Fitting a helical minibinder to a Fusarium sheet

A beta-sheet face rich in serine, threonine and asparagine poses an awkward chemical problem. Its polar groups are already well served by water, so a binder must replace their hydrogen bonds while finding enough nonpolar surface to bury. The target here is a protein, or possibly one domain of it, from the Fusarium sambucinum species complex, known by the label "Chromosome 3, complete genome".

Target sequence: MPTTSGTVSSFDGGNKITATFVVDGVQCTFNGSFDPPVGDFNSYDAKLDYSDIKQLTTQREFRGKVSSQNLIIDTNNGAKITSHSDKPISPVSQFSGRGSWEHS

Starting binder, 74 residues: SSLAAILVGRYSDFLGRALKNGDSKEKINVLVLMIRHQKRRLKRAIKKADPEDQKDYRGLIKYADRLIAKAKRQ

A model of the two together, with the target as the first chain:
């Protein structure tokens, strides 16, 4: 199962996420919205687990959870983003959302 | 303010941290790529921005360029 490293940032009061990874020389960026919002975080220590770059396309629903310093996002088609923050991501919660992948 | 401006700033901060921590060349190169992508978008956004935002965006570009140059020297 291929794994690559990248970044995850939240913004807009914790409503929005941007996650960026480089896969086979292609920059793949996921932009989405949390429901409910997740606390502020910025991490360049994120990992993307995927089976096929085709998973990293179009609009995807996701679910996830935040605990203490860890964020986990699973898209509905099997891609997984994990991220570790130096500071606690408060509060501990589960969430869902929707986002879109872009390749550049 | 533009999303590209936010990301240029954040990715530049990440690059600064990676350089300080002595992270791998692979991680540094990925961060440089991410900055360059958002920098191109920010340059396009300057054309439509009001004067105050234009000044801020140019400052972000200068900041990013300094860190990229530092990364290339290592």
């Amino acid at each position: 199962m291929p794994t690559t490293s990248g970044t995850v940032s939240s913004f807009d009061g914790g409503n929005k996420i941007t996650a960026t990874f480089v896969v086979d020389g292609v920059q793949c960026t996921f932009n989405g919205s949390f429901d409910p919002p997740v606390g502020d975080f910025n991490s360049y220590d994120a990992k993307l687990d995927y089976s096929d770059i085709k998973q990293l396309t179009t609009q995807r629903e996701f679910r996830g959870k935040v605990s203490s310093q860890n964020l986990i996002i699973d898209t509905n088609n099997g891609a997984k983003i994990t991220s570790h923050s130096d500071k606690p991501i408060s509060p501990v919660s589960q969430f869902s959302g929707r986002g879109s992948w872009e390749h550049s | 303010s533009s999303l590209a401006a936010i990301l240029v700033g954040r990715y530049s901060d990440f690059l600064g941290r990676a350089l300080k921590n002595g992270d791998s060349k692979e991680k540094i190169n990925v961060l440089v790529l991410m900055i360059r992508h958002q920098k191109r978008r920010l340059k396009r956004a300057i054309k439509k921005a009001d004067p105050e935002d234009q000044k801020d965006y140019r400052g972000l570009i200068k900041y990013a360029d300094r860190l990229i140059a530092k990364a290339k020297r290592q």

All structures and binding effects are computed estimates that experiments have yet to confirm. The starting binder has no reliably predicted position on the target. Each variant is built on, and compared with, the best design so far, called the incumbent. Edits always refer to the binder.

The first entry, p.Leu33Phe/p.Met34Ile/p.His37Asn, is a large predicted improvement on the start. A defined complex emerges, with these helix 2 residues facing the sheet. Phe33 and Ile34 cover target Val22 and Gln27, Ile34 also reaches target Thr20, and Asn37 hydrogen-bonds to target Gln27. A nonpolar patch beside a matched pair of amides may fix the helix in place, though no edit can be credited alone. All three carry forward.

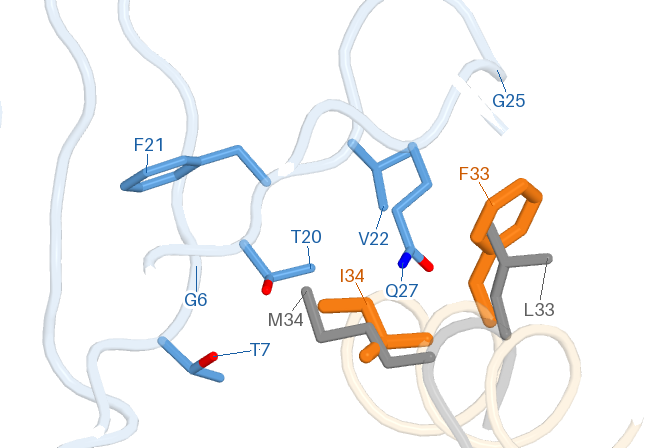
p.Met34Ile/p.Leu33Phe near target Thr20, Val22 and Gln27, with old side chains gray, new ones orange and target residues blue. These views use one predicted model apiece and draw its polar contacts as dashes; only those that persist from model to model count as bonds in the text.

According to the structural model, p.Leu7Asn/p.Tyr11Arg/p.Asn37Ser sharply decreases binding. In the incumbent, helix 1 sets Leu7 against target Phe11 and bonds Tyr11 to target Thr20. The variant cannot be placed reliably. Asparagine is a poor partner for an aromatic ring, and Ser37 may be too short to reach target Gln27.

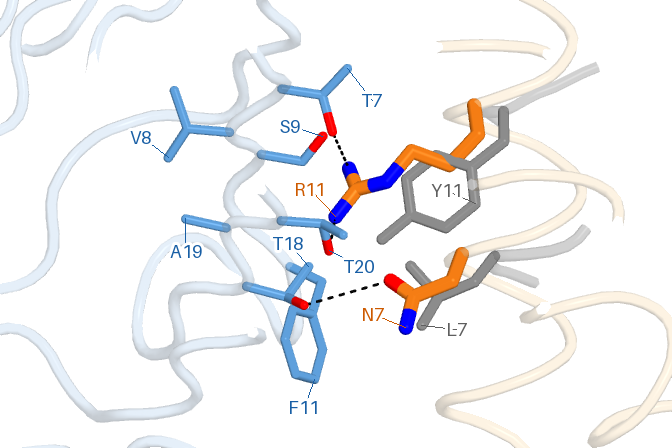
p.Tyr11Arg/p.Leu7Asn near target Phe11, Thr18 and Thr20.

Swap in p.Arg17Met/p.Asp23Thr/p.Asn37Tyr and the binder is predicted to be much weaker. Its placement becomes uncertain. Methionine cannot keep the salt bridge from Arg17 to target Asp86, and the other edits put two hydrogen bonds at risk: loop residue Asp23 to target Tyr44, and Asn37 to target Gln27.

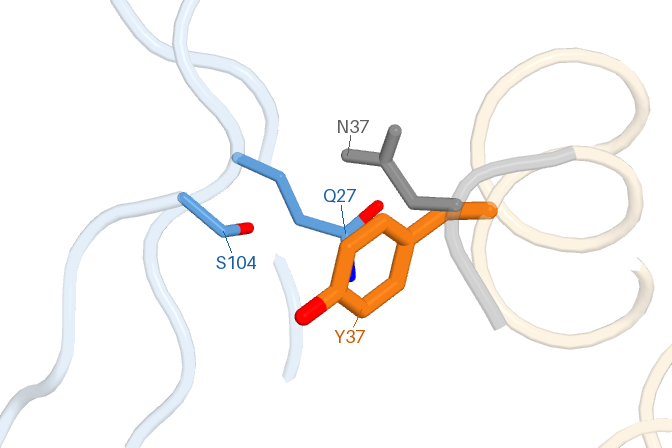
p.Asn37Tyr beside target Gln27 and Ser104.

p.Arg17Phe/p.Leu31Asp/p.Gln38Leu, when placed in the incumbent, shifts predicted binding very unfavorably. No dependable complex remains. Phe17 has no charge to offer target Asp86, and Asp31 puts a carboxylate where leucine lay against target Tyr44, probably at a cost in desolvation. Gln38 had only grazed target Gln27.

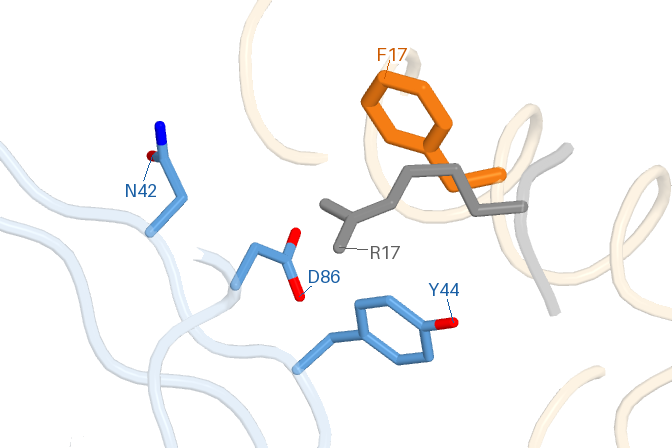
p.Arg17Phe near target Asn42, Tyr44 and Asp86.

p.Phe14Leu/p.Ala18Gly/p.Arg41Tyr appears, in the model, to impair binding severely. The binder no longer settles in a defined position. The Phe14 ring had spanned target Thr7, Asn42, Ser43 and Tyr44, which leucine may cover less well. Gly18 removes a methyl group from target Tyr44, and Tyr41 cannot replace the salt bridge from Arg41 to target Glu102.

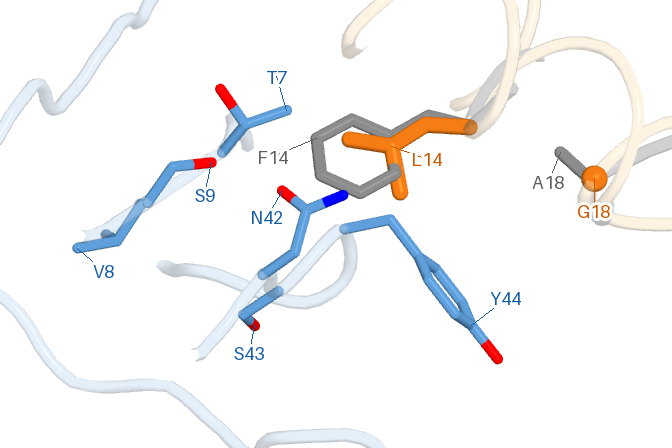
p.Phe14Leu/p.Ala18Gly near target Thr7, Asn42, Ser43 and Tyr44.

The modelled interface after p.Ile6Val/p.Arg17Trp/p.Ala18Arg is plausibly far less stable. With the geometry unresolved, the reasons are inferred from the incumbent. Val6 offers less surface to target Phe11, Trp17 gives up the charge pair with target Asp86, and Arg18 may crowd target Tyr44 where alanine fitted.

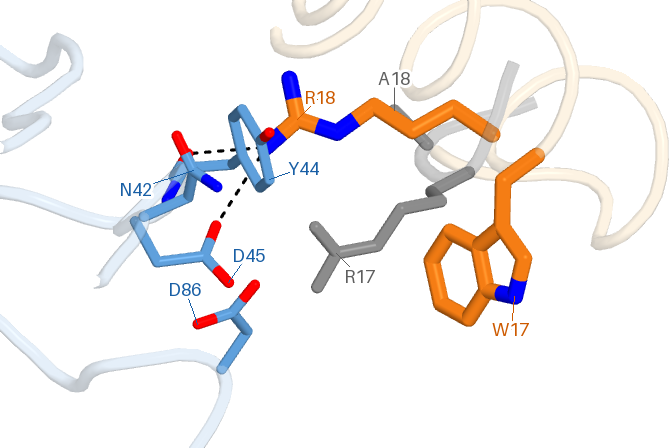
p.Ala18Arg/p.Arg17Trp near target Tyr44, Asp45 and Asp86.

The entry for p.Arg10His/p.Asp23Phe/p.Val30Ile is a large predicted regression from the incumbent. Arg10 had hydrogen-bonded to target Asn42 and the backbone of target Ser10, whereas the shorter histidine only brushes them. Phe23 touches target Tyr44 but cannot hydrogen-bond to it, and position 30 stays marginal. Helix 1 gains some contacts, but its bridge to target Asp86 breaks.

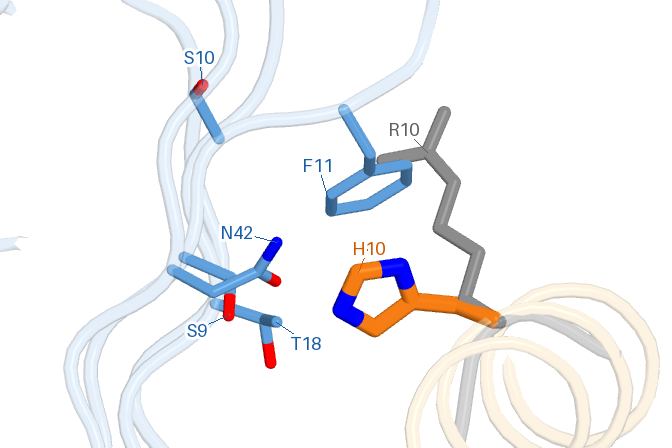
p.Arg10His near target Ser10, Phe11 and Asn42, with the old binder laid onto the new pose.

According to the model, p.Arg10Tyr/p.Phe33Val/p.Arg41Lys greatly decreases binding. Tyr10 rests on target Ser9 and Asn42 without arginine's hydrogen bonds. Val33 keeps target Val22 but loses Gln27. Lys41, although still positive, does not hold target Glu102, suggesting that arginine's reach or forked tip matters there.

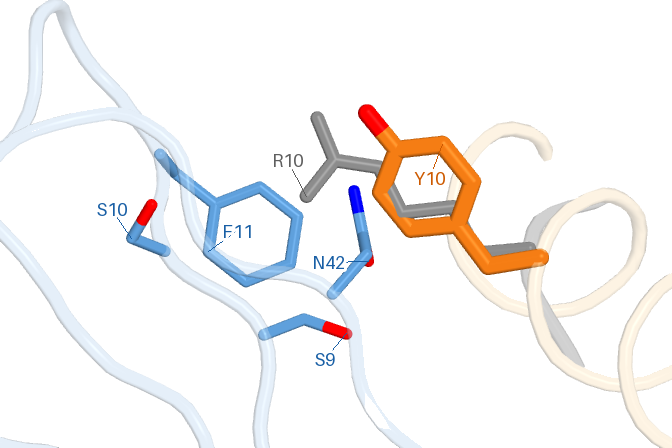
p.Arg10Tyr beside target Ser9, Ser10 and Asn42.

Swap in p.Phe14Asn/p.Val30Trp/p.Asn37Ala and the expected result is a far weaker binder. The model finds no convincing arrangement. Asn14 lacks the ring's broad surface, Ala37 cannot hydrogen-bond to target Gln27, and tryptophan may not fit where Val30 skimmed target Ser5 and Val22.

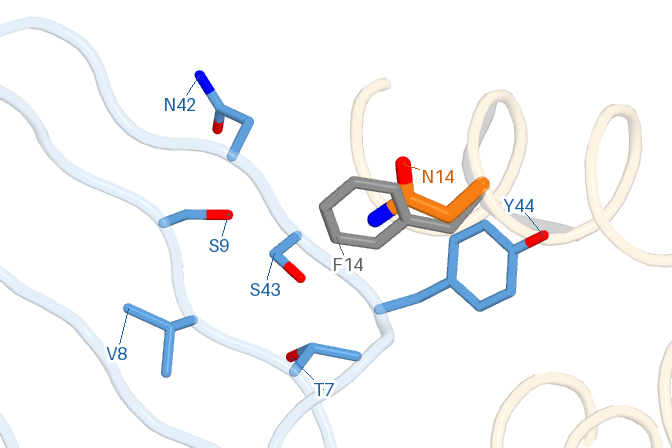
p.Phe14Asn near target Thr7, Asn42 and Tyr44, with the variant laid onto the earlier design's pose.

Placed in the incumbent, p.Ala18Ser/p.Asp23Arg/p.Phe33Ile shifts predicted binding strongly for the worse. Arg23 finds a salt bridge to target Asp45 and a hydrogen bond to the backbone of target Tyr44. However, Ser18 leaves that tyrosine, Ile33 loses target Gln27, and the binder moves, taking Ile6, Leu7 and Arg10 off target Phe11. An attractive new charge pair need not mean a better overall fit.

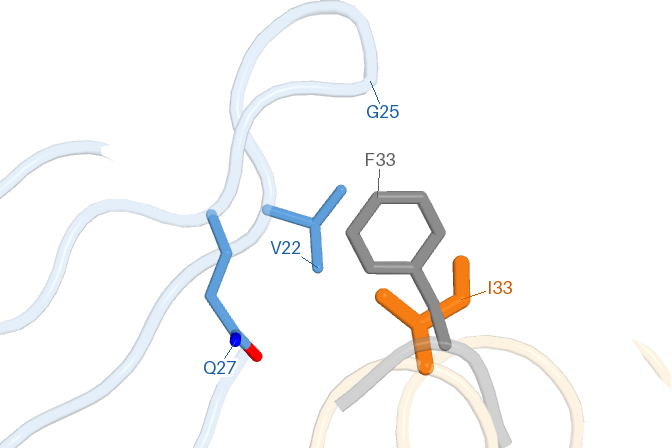
p.Phe33Ile beside target Val22 and Gln27.

p.Ile6Phe/p.Leu7Met/p.Val30Thr appears to impair modelled binding heavily. Ile6 and Leu7 had both leaned on target Phe11, and the variant has no trustworthy placement. Reshaping both neighbors may spoil that fit, but these edits are chemically mild and the contacts do not identify a cause.

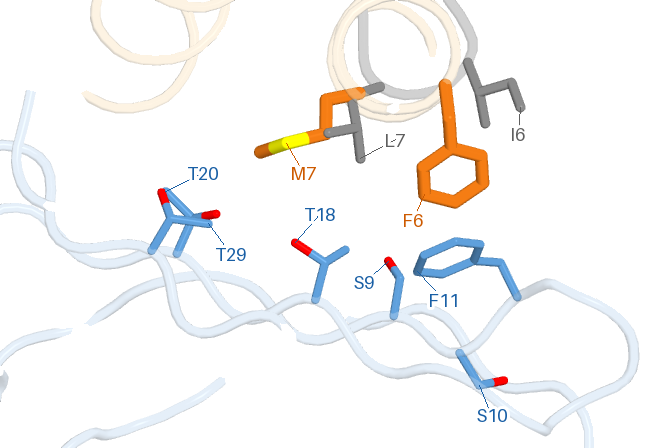
p.Ile6Phe/p.Leu7Met near target Ser9, Phe11 and Thr18.

After p.Ala5Gly/p.Leu7Met/p.Tyr11Asn, the modelled interface is plausibly more stable, a plain gain. Met7 lies on target Ser9 and Thr18, where Leu7 had met target Phe11. Asn11 gives up the bond to target Thr20 and just grazes target Thr7, position 5 stays off the interface, and Phe33 picks up target Gly25. A flexible methionine beside a smaller neighbor may let helix 1 settle better. Met7 also featured in the previous variant, so its context evidently matters. This becomes the incumbent.

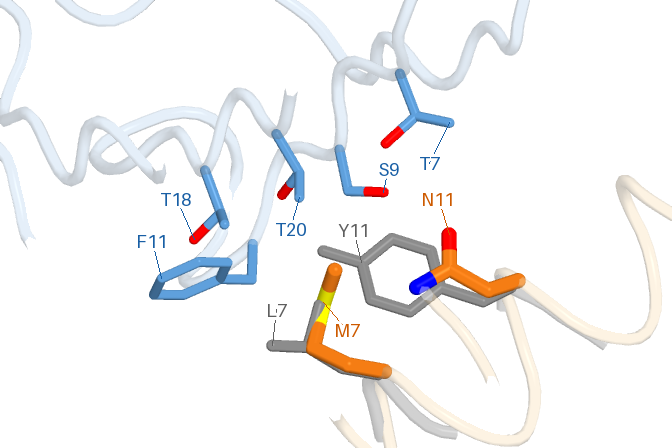
p.Leu7Met/p.Tyr11Asn near target Thr7, Ser9, Thr18 and Thr20.

The entry p.Arg10Lys/p.Ile35Val/p.Tyr63Arg is a predicted improvement on the incumbent. Lys10 preserves the hydrogen bonds to target Ser10 and Asn42, which histidine and tyrosine did not, and also lies along target Ser9. Neither Val35 nor Arg63, in helix 3, engages the target consistently. Elsewhere Asn11 bonds to target Thr7, Gln38 bonds to target Thr20 and Leu3 meets target Asn31, while Met7 leaves target Ser9 and Phe33 leaves target Gly25. The added hydrogen bonds may explain the gain, but the responsible edit is unknown. All three are kept.

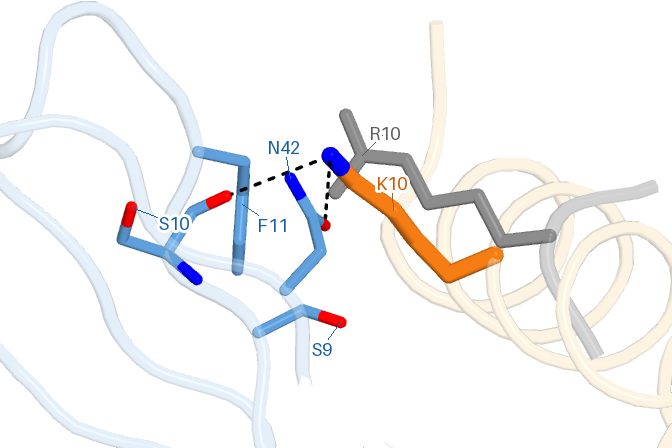
p.Arg10Lys beside target Ser9, Ser10 and Asn42.

By the model's account, p.Phe14Met/p.Ile34Leu/p.Arg41Glu decreases binding substantially. Met14 and Leu34 retain their predecessors' partners, but Glu41 brings a like charge toward target Glu102 and the salt bridge disappears. Asp23 and Gln38 also lose their hydrogen bonds. Charge reversal is a natural suspect, although subtler changes in packing may contribute.

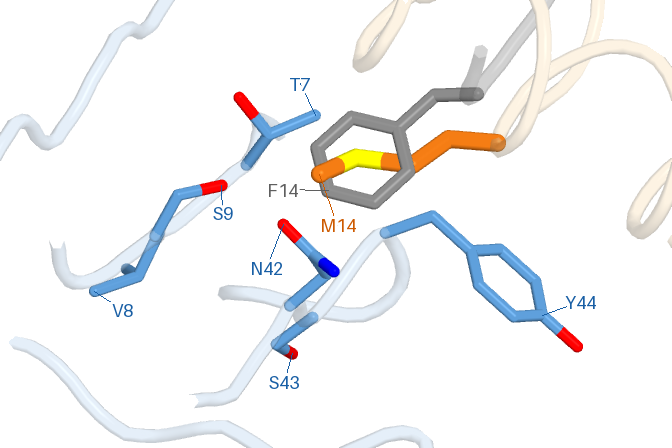
p.Phe14Met near target Thr7, Asn42, Ser43 and Tyr44.

Swap in p.Lys27Arg/p.Leu31Met/p.Asn37Leu and the binder is computed to be much weaker. Arg27 bonds to the backbone of target Tyr44 but drops lysine's salt bridge to target Asp45. Met31 trades target Tyr44 for Thr7. Leu37 still touches target Gln27 but forfeits the hydrogen bonds Asn37 made to it and to target Ser104. A new bond from Gln38 to target Gln27 apparently does not compensate.

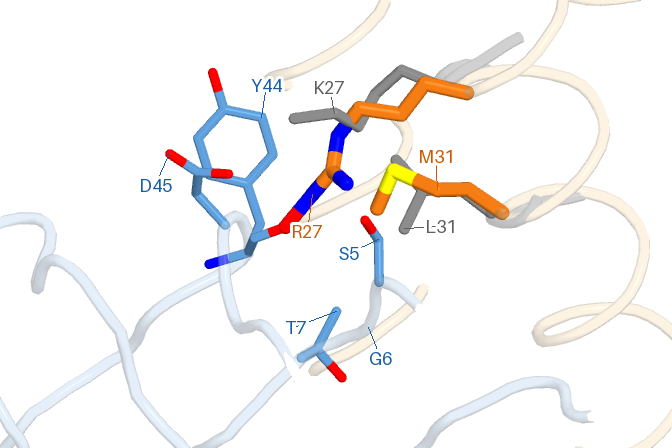
p.Lys27Arg/p.Leu31Met near target Thr7, Tyr44 and Asp45.

Introduced into the incumbent, p.Leu3Met/p.Asp23Lys/p.Phe33Trp moves predicted binding steeply downward. Met3 keeps target Phe11 but loses Asn31, and Lys23 lacks aspartate's hydrogen bond to target Tyr44. Trp33 extends to target Gly25, yet Ile34 leaves target Val22 and Gln38 loses its bond to target Thr20. The larger ring may be displacing helix 2.

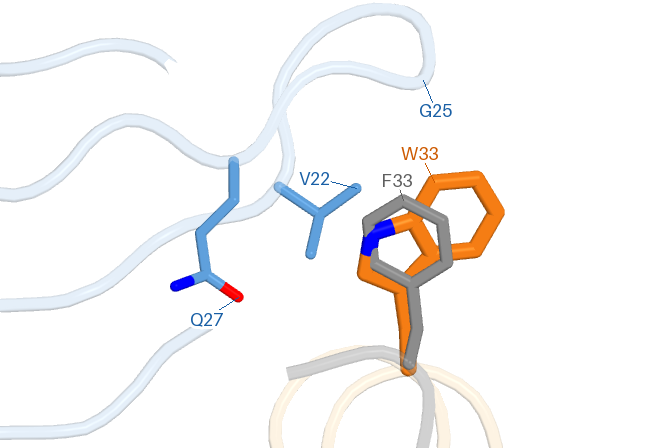
p.Phe33Trp beside target Val22, Gly25 and Gln27.

p.Ile6Phe/p.Phe14Glu/p.Arg41Asn appears to impair predicted binding greatly. Phe6 spreads from target Phe11 onto Ser9 and Thr18, and Glu14 bonds to the backbone of target Ser43, but loses target Asn42 and places a charge where a ring sat. Asn41 does not reach target Glu102. The bridge from Arg17 to target Asp86 and the bond from Lys10 to target Ser10 also go, probably outweighing the gains.

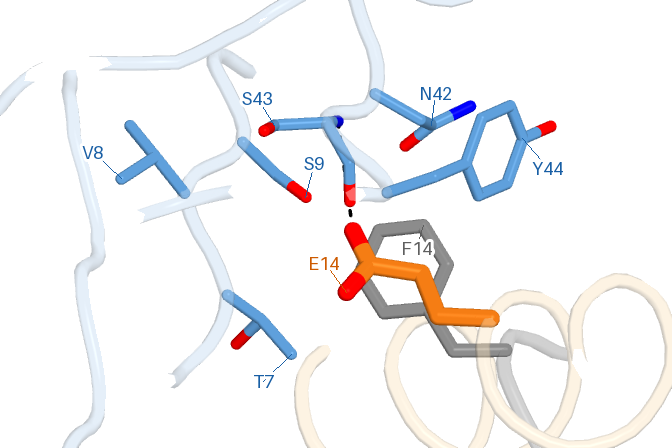
p.Phe14Glu near target Thr7, Ser43 and Tyr44.

With p.Arg17Lys/p.Leu31Ile/p.Ile34Val, the modelled interface is plausibly much less stable. Lys17 keeps both target Tyr44 and Asp86. Ile31, however, scarcely reaches that tyrosine, and Val34 exchanges target Val22 for Gln27. Asn11 and Gln38 lose their hydrogen bonds, suggesting that small changes in nonpolar shape can misalign polar groups elsewhere.

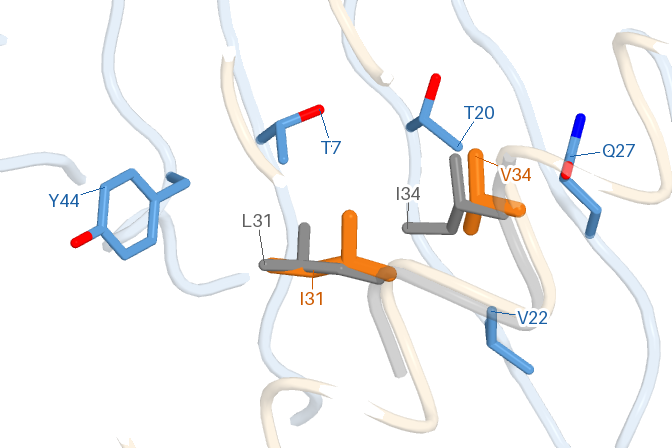
p.Ile34Val/p.Leu31Ile near target Thr20, Val22 and Tyr44.

The best design overall combines p.Leu33Phe/p.Met34Ile/p.His37Asn, p.Ala5Gly/p.Leu7Met/p.Tyr11Asn and p.Arg10Lys/p.Ile35Val/p.Tyr63Arg. It is predicted to bind far better than the start, through a confidently modelled interface.

Final binder: SSLAGIMVGKNSDFLGRALKNGDSKEKINVLVFIVRNQKRRLKRAIKKADPEDQKDYRGLIKRADRLIAKAKRQ

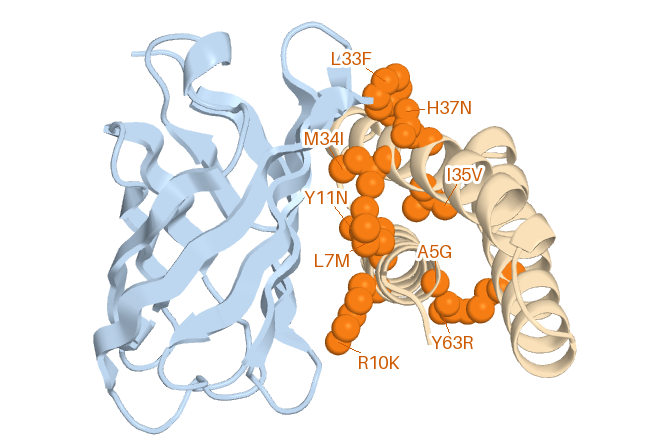
The final complex, with the target pale blue, the binder pale orange and side chains that differ from the start as orange spheres.

Because every variant changes several residues, preferences at single positions remain inferences. The predictions favor a binder that surrounds target Tyr44 with aromatic Phe14, small Ala18, Leu31 and the stems of Arg17 and Lys27, while Asn21 and Asp23 hydrogen-bond to it. They favor nonpolar cover elsewhere too: Leu3 and Ile6 on target Phe11, Met7 on target Thr29 in the final model, and Phe33 and Ile34 on target Val22.

The polar sheet is best met by side chains of matching reach: Lys10 for target Ser10 and Asn42, Asn11 for target Thr7, Asn37 for target Gln27 and Ser104, and Gln38 for target Thr20. Positive Arg17, Lys27 and Arg41 pair with target Asp86, Asp45 and Glu102, respectively. The predictions argue against removing those charges, putting acids at binder positions 14, 31 or 41, replacing hydrogen-bonding groups at 10, 23 or 37 with rings or hydrocarbons, and resizing the nonpolar residues at 33 and 34.